Designing a nanobody against a Bacillaceae histidine kinase

The target is a histidine kinase from Bacillaceae, possibly a single domain of it: MANIDQIREWKQTVYPVLASKVEEFHLIGYDTATIEEVWECLIAKLERKKEVYKLHQLVAAIFNLSVNEYMNWLTISAYTGPNSLESNILLGSEEEK

The starting nanobody, numbered sequentially along its chain, is: QVQLVESGGGLVQAGGSLRLSCAASGFSVDVFVAYWYRQAPGKEREWVAAIVLGADIPEYADSVKGRFTISRDNAKNTVYLQMNSLKPEDTAVYYCYVLNGGSYWGQGTQVTVSA

Every structure and outcome here is a computed view of the interface, and none is an experimental measurement.

What happens when the starting design, our first template, takes E59→Q in CDR2 and G101→L in CDR3? The variant scores below it and has no reliable pose. In the template, E59 lies against the target's K54, L55 and H56 and hydrogen bonds to the backbone of the latter two, while G101 only grazes the target's F63. Glutamine keeps glutamate's shape but lacks its charge, which may weaken that grip, though the bulky leucine could also be responsible.

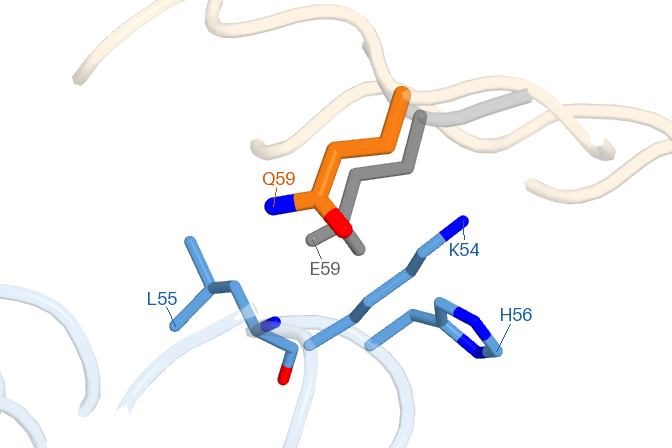
E59→Q near the target's K54, L55 and H56, with the old side chain gray, the new one orange and target residues blue. Each close-up shows one of several predicted models, with close polar atoms joined by dashes; the text follows the consensus of the predictions, so the two can differ.

How does the template respond to F32→E in CDR1, with V52→T and A55→F in CDR2? These mutations are predicted to be harmful, and the binder's position becomes uncertain. F32 normally covers the target's P16, V17 and S20, V52 rests on its L55, H56 and V59, and A55 brushes its T13. Charged or polar groups probably suit the first two, largely nonpolar sites poorly.

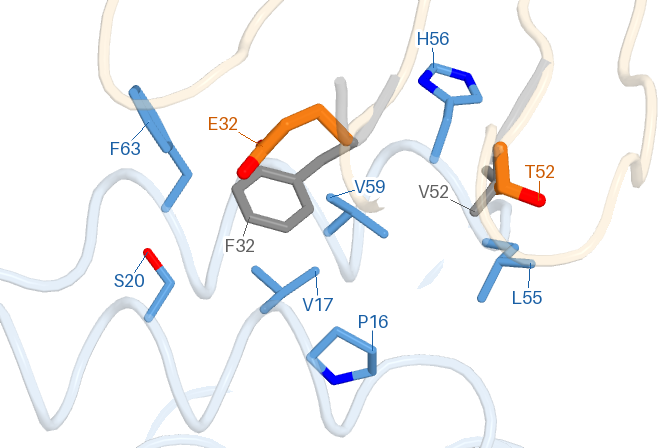
V52→T and F32→E, laid onto the template's pose, with the target's P16, V17, S20, L55, H56 and V59.

What about two hydrophobic exchanges, V33→M in CDR1 and I57→L in CDR2? The variant is expected to be a weaker binder, with no dependable placement. The template's V33 meets the target's V59, and its I57 meets the target's L55. Both replacements are still greasy but lose the branch nearest the backbone, so shape may matter at one or both sites.

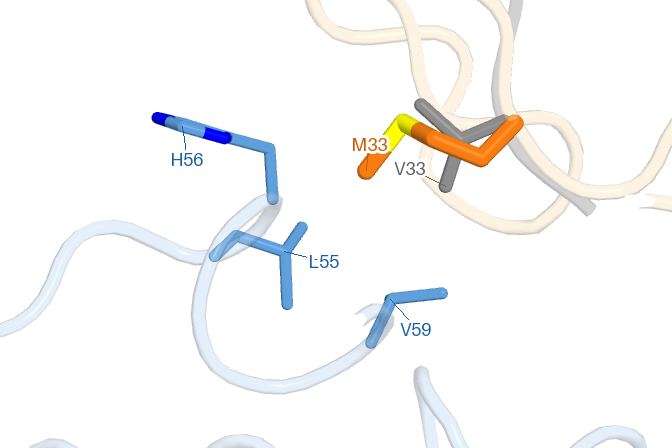
V33→M beside the target's L55, H56 and V59.

Suppose F32→S and Y35→Q in CDR1 come with E59→F? The combination is predicted to be deleterious and yields no trustworthy complex. The template's Y35 both leans on the target's H56 and hydrogen bonds to it. That ring is removed along with the ring of F32, and phenylalanine at 59 has no side-chain oxygen to accept backbone hydrogen bonds. Any of these could explain the result.

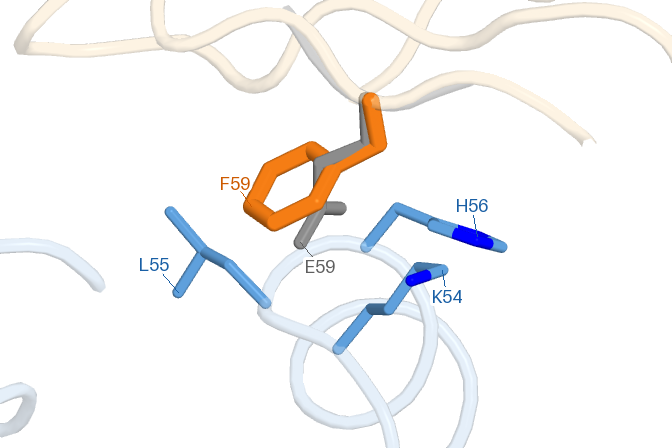
E59→F, laid onto the template's pose, with the target's K54, L55 and H56.

Where does F32→L lead, together with G102→R and S103→R in CDR3? It is predicted to diminish binding, and the pose is unresolved. Leucine offers the target's P16 and V17 a smaller nonpolar surface than phenylalanine. The arginines add bulk and charge where G102 just reaches the target's F63 and S103 has no stable contact, so the cause is unclear.

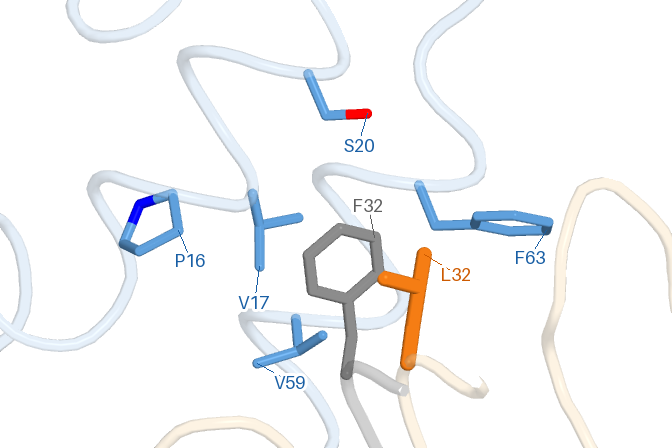
F32→L with the target's P16, V17, S20, V59 and F63.

How does Y35→P fare with A50→S and I57→F in CDR2? This variant scores below the template and cannot be placed with confidence. Y35 and A50 both contact the target's H56 in the template, and I57 contacts the neighboring L55. Proline cannot supply tyrosine's hydrogen bond and may distort the strand, but the other mutations alter the same patch.

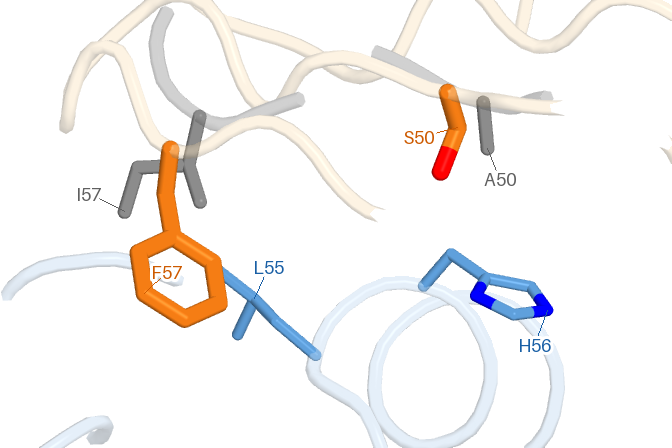
I57→F and A50→S beside the target's L55 and H56.

And if F32→S is paired with A50→L? The pair is predicted to be harmful, again without a settled pose. Serine gives up the ring that covers the target's P16 and V17, while leucine may crowd the target's H56, which alanine already reaches. The starting design remains the template.

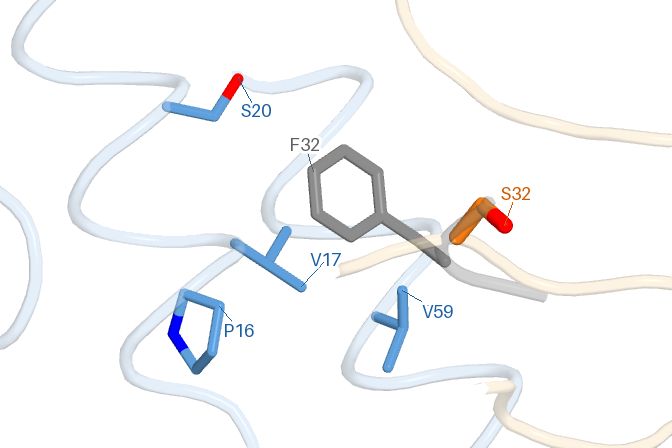
F32→S, laid onto the template's pose, with the target's P16, V17, S20 and V59.

What comes of G54→M in CDR2, with N100→R and G101→T in CDR3? The variant is predicted to boost binding greatly, and it becomes the template. Where glycine made no lasting contact, methionine spreads over the target's V14, P16, V17 and V59, although the binder's V52 loses touch with V59. R100 newly brushes the target's F63, and T101 skims it as glycine did. A flexible nonpolar chain covering a hydrophobic helical surface is the likeliest explanation, though M54 is not tested alone.

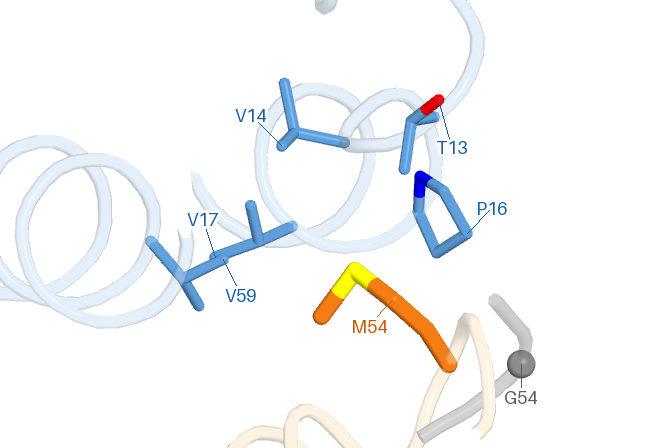
G54→M with the target's T13, V14, P16, V17 and V59.

How does this template take Y35→Q, A55→G and, in CDR3, L99→G? The set is predicted to be strongly deleterious. Q35 loses tyrosine's hydrogen bond and only grazes the target's H56, and G55 no longer reaches the target's T13. L99 had rested on the target's V59, A60 and F63, whereas glycine retains just a trace of contact with F63. The binder's M54 also leaves the target's V14 and V59. New contacts elsewhere, including the binder's R100 against F63, apparently cannot offset so much lost packing.

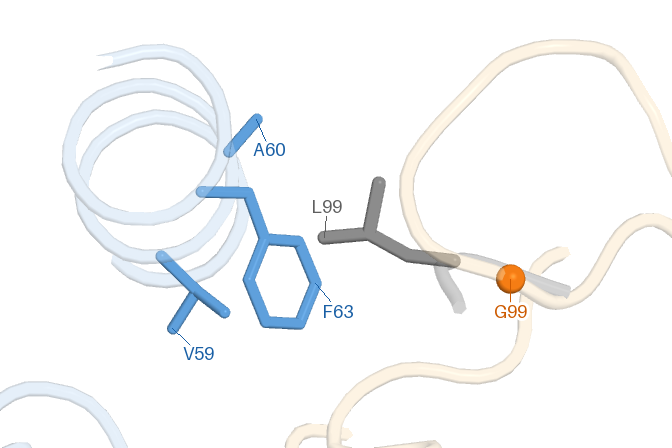
L99→G with the target's V59, A60 and F63.

What do V31→T in CDR1 and T101→R do? They are predicted to be beneficial, and both pass into the template. Position 31 has no stable target contact before or after. Position 101 goes from skimming the target's F63 to lying against its E24 in a salt bridge. Arginine's reach and positive charge suit that acidic residue and probably account for the gain.

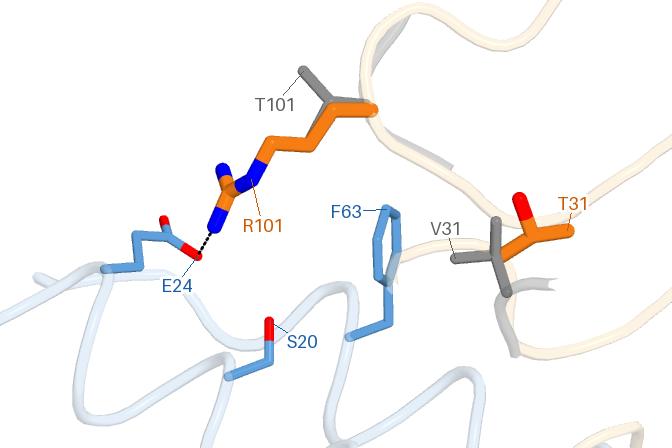
T101→R and V31→T with the target's S20, E24 and F63.

What follows from V33→I, A55→L and G102→D? The variant is expected to be a stronger binder and becomes the template. V33 met only the target's V59, but isoleucine, still branched and a little larger, reaches H56, A60 and F63 too. The binder's new L55 covers the target's V14, P16 and V17, while position 102 remains out of contact.

The pose also shifts. The binder's V52 regains the target's V59, and R100 hydrogen bonds to the target's S20 and settles against F63, while the binder's F32 leaves the interface. Fuller hydrophobic coverage from positions 33 and 55 is a plausible cause, though their shares cannot be separated.

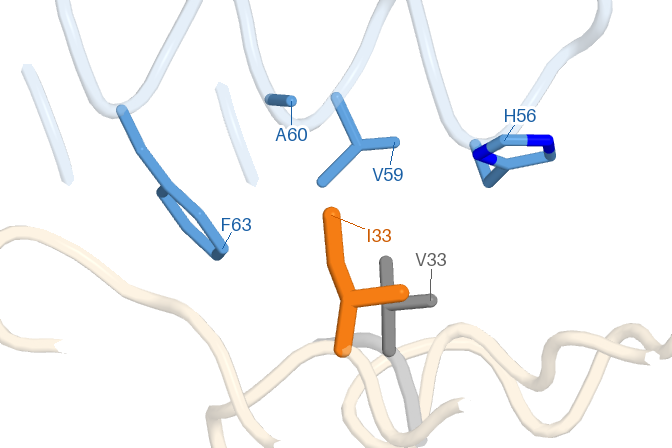
V33→I with the target's H56, V59, A60 and F63.

Next, how do F32→K, R101→T and S103→G compare? They score far below the template. K32 gains contact with the target's F63 and position 103 stays uninvolved, but T101 forfeits the salt bridge to the target's E24. The hydrogen bonds from the binder's Y35 to H56 and from its R100 to S20 also vanish, as does I33's contact with F63. Losing the charge pair may loosen the wider interface, although the lysine could contribute.

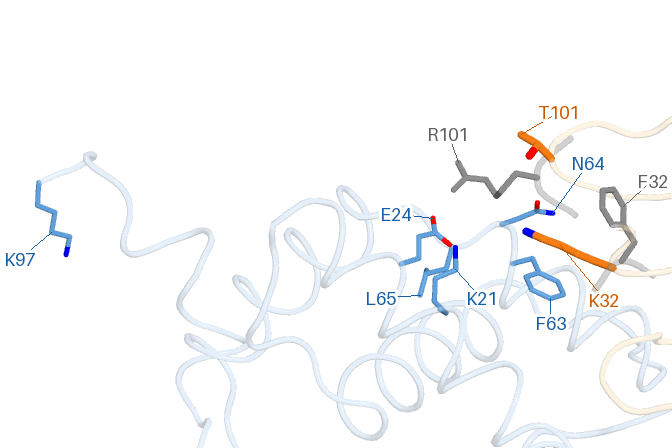
R101→T and F32→K with the target's K21, E24, F63, N64, L65 and K97.

What if R101→T comes instead with V52→I and L99→E? This is predicted to diminish binding sharply. I52 adds the target's L55 to valine's contacts with H56 and V59. However, the E24 salt bridge and the binder's Y35 hydrogen bond are gone again. E99 brushes the target's N64, whereas leucine lightly touched A60 and F63, a nonpolar patch that a charge probably suits poorly.

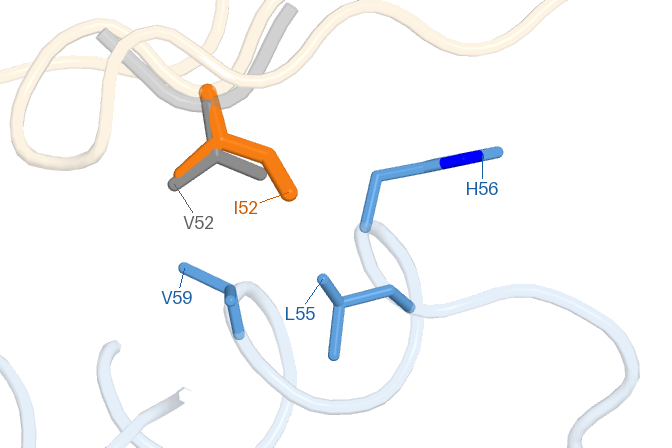
V52→I beside the target's L55, H56 and V59.

How does the design fare with T31→I, Y35→D and E59→Y? It is expected to be a much weaker binder, and no convincing pose emerges. In this template T31 only grazes the target's F63, whereas Y35 and E59 hold the target's K54 to H56 segment through packing and hydrogen bonds. A short aspartate and a bulky tyrosine seem unlikely to reproduce that arrangement.

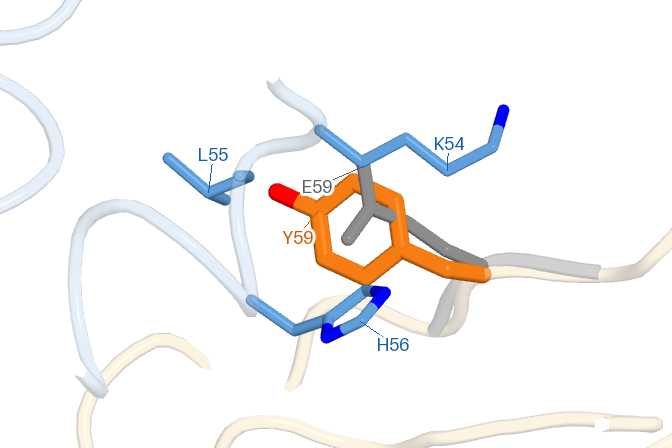
E59→Y, laid onto the template's pose, with the target's K54, L55 and H56.

What does V52→I do when its only companion is V29→I in CDR1? The pair is predicted to be neutral, and the template is kept. Position 29 stays clear of the target, I52 again adds the target's L55, and the binder's M54 picks up F63. Extra contact thus need not improve a design. This also suggests that L99→E, R101→T or both caused the drop seen earlier with I52.

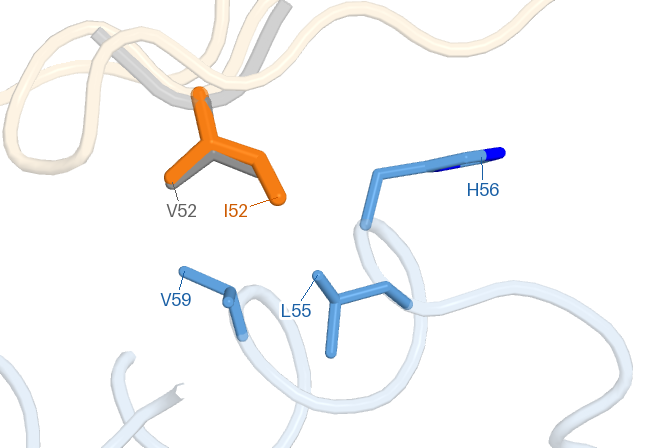
V52→I with the target's L55, H56 and V59.

What is the effect of I33→L, A50→V and L99→I, all nonpolar exchanges? They are predicted to be very harmful. L33 meets the same target residues as isoleucine, V50 still touches the target's H56, and I99 lightly contacts F63 and N64 rather than A60 and F63. The binder's E59 loses the target's K54, while its M54 and L55 gain P16 and T13, respectively. These modest differences do not explain so large a fall.

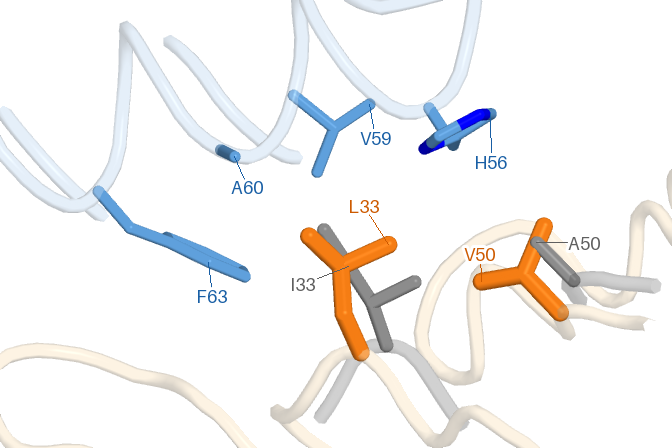
I33→L and A50→V with the target's H56, V59, A60 and F63.

And how do I33→M and E59→T turn out? The variant scores far below the template, with no reliable placement. Methionine replaces the branched side chain fitted against the target's H56, V59, A60 and F63. Threonine is uncharged and probably too short to reach the target backbone as glutamate does. Either could be at fault.

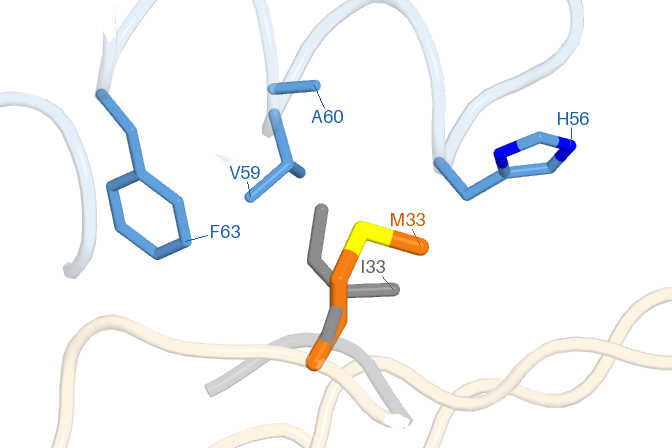
I33→M, laid onto the template's pose, with the target's H56, V59, A60 and F63.

The best design overall is the standing template, which carries V31→T, V33→I, G54→M, A55→L, N100→R, G101→R and G102→D. It scores far above the start and has a confidently predicted interface. Its sequence is: QVQLVESGGGLVQAGGSLRLSCAASGFSVDTFIAYWYRQAPGKEREWVAAIVLMLDIPEYADSVKGRFTISRDNAKNTVYLQMNSLKPEDTAVYYCYVLRRDSYWGQGTQVTVSA

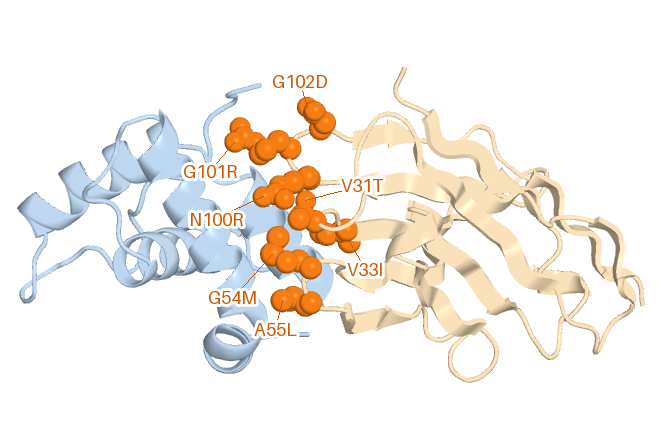
The whole final complex, with the target pale blue, the binder pale orange and side chains that differ from the start as orange spheres.

What does this target want from a binder? The predictions favor keeping Y35 against the target's H56 and E59 hydrogen bonded to the backbone of the target's L55 and H56. Every variant that alters either scores lower, though always alongside other mutations. Around them, the binder's W47, a small A50, valine or isoleucine at 52, and I57 complete the packing around the target's K54 to H56.

On the target's helices, the predictions favor nonpolar side chains: isoleucine at binder position 33 against V59, A60 and F63, methionine at 54, which ends up on V17 and S20, and leucine at 55 over V14, P16 and V17. In CDR3, they favor keeping L99, with arginine at 100 to reach the target's S20 and F63 and arginine at 101 to pair with its E24.

They weigh against giving up that salt bridge, enlarging position 50, or shrinking or charging position 99. Nor should one hydrophobic residue be assumed to stand in for another, since the variants with methionine or leucine at 33 are all predicted to bind more weakly than their templates.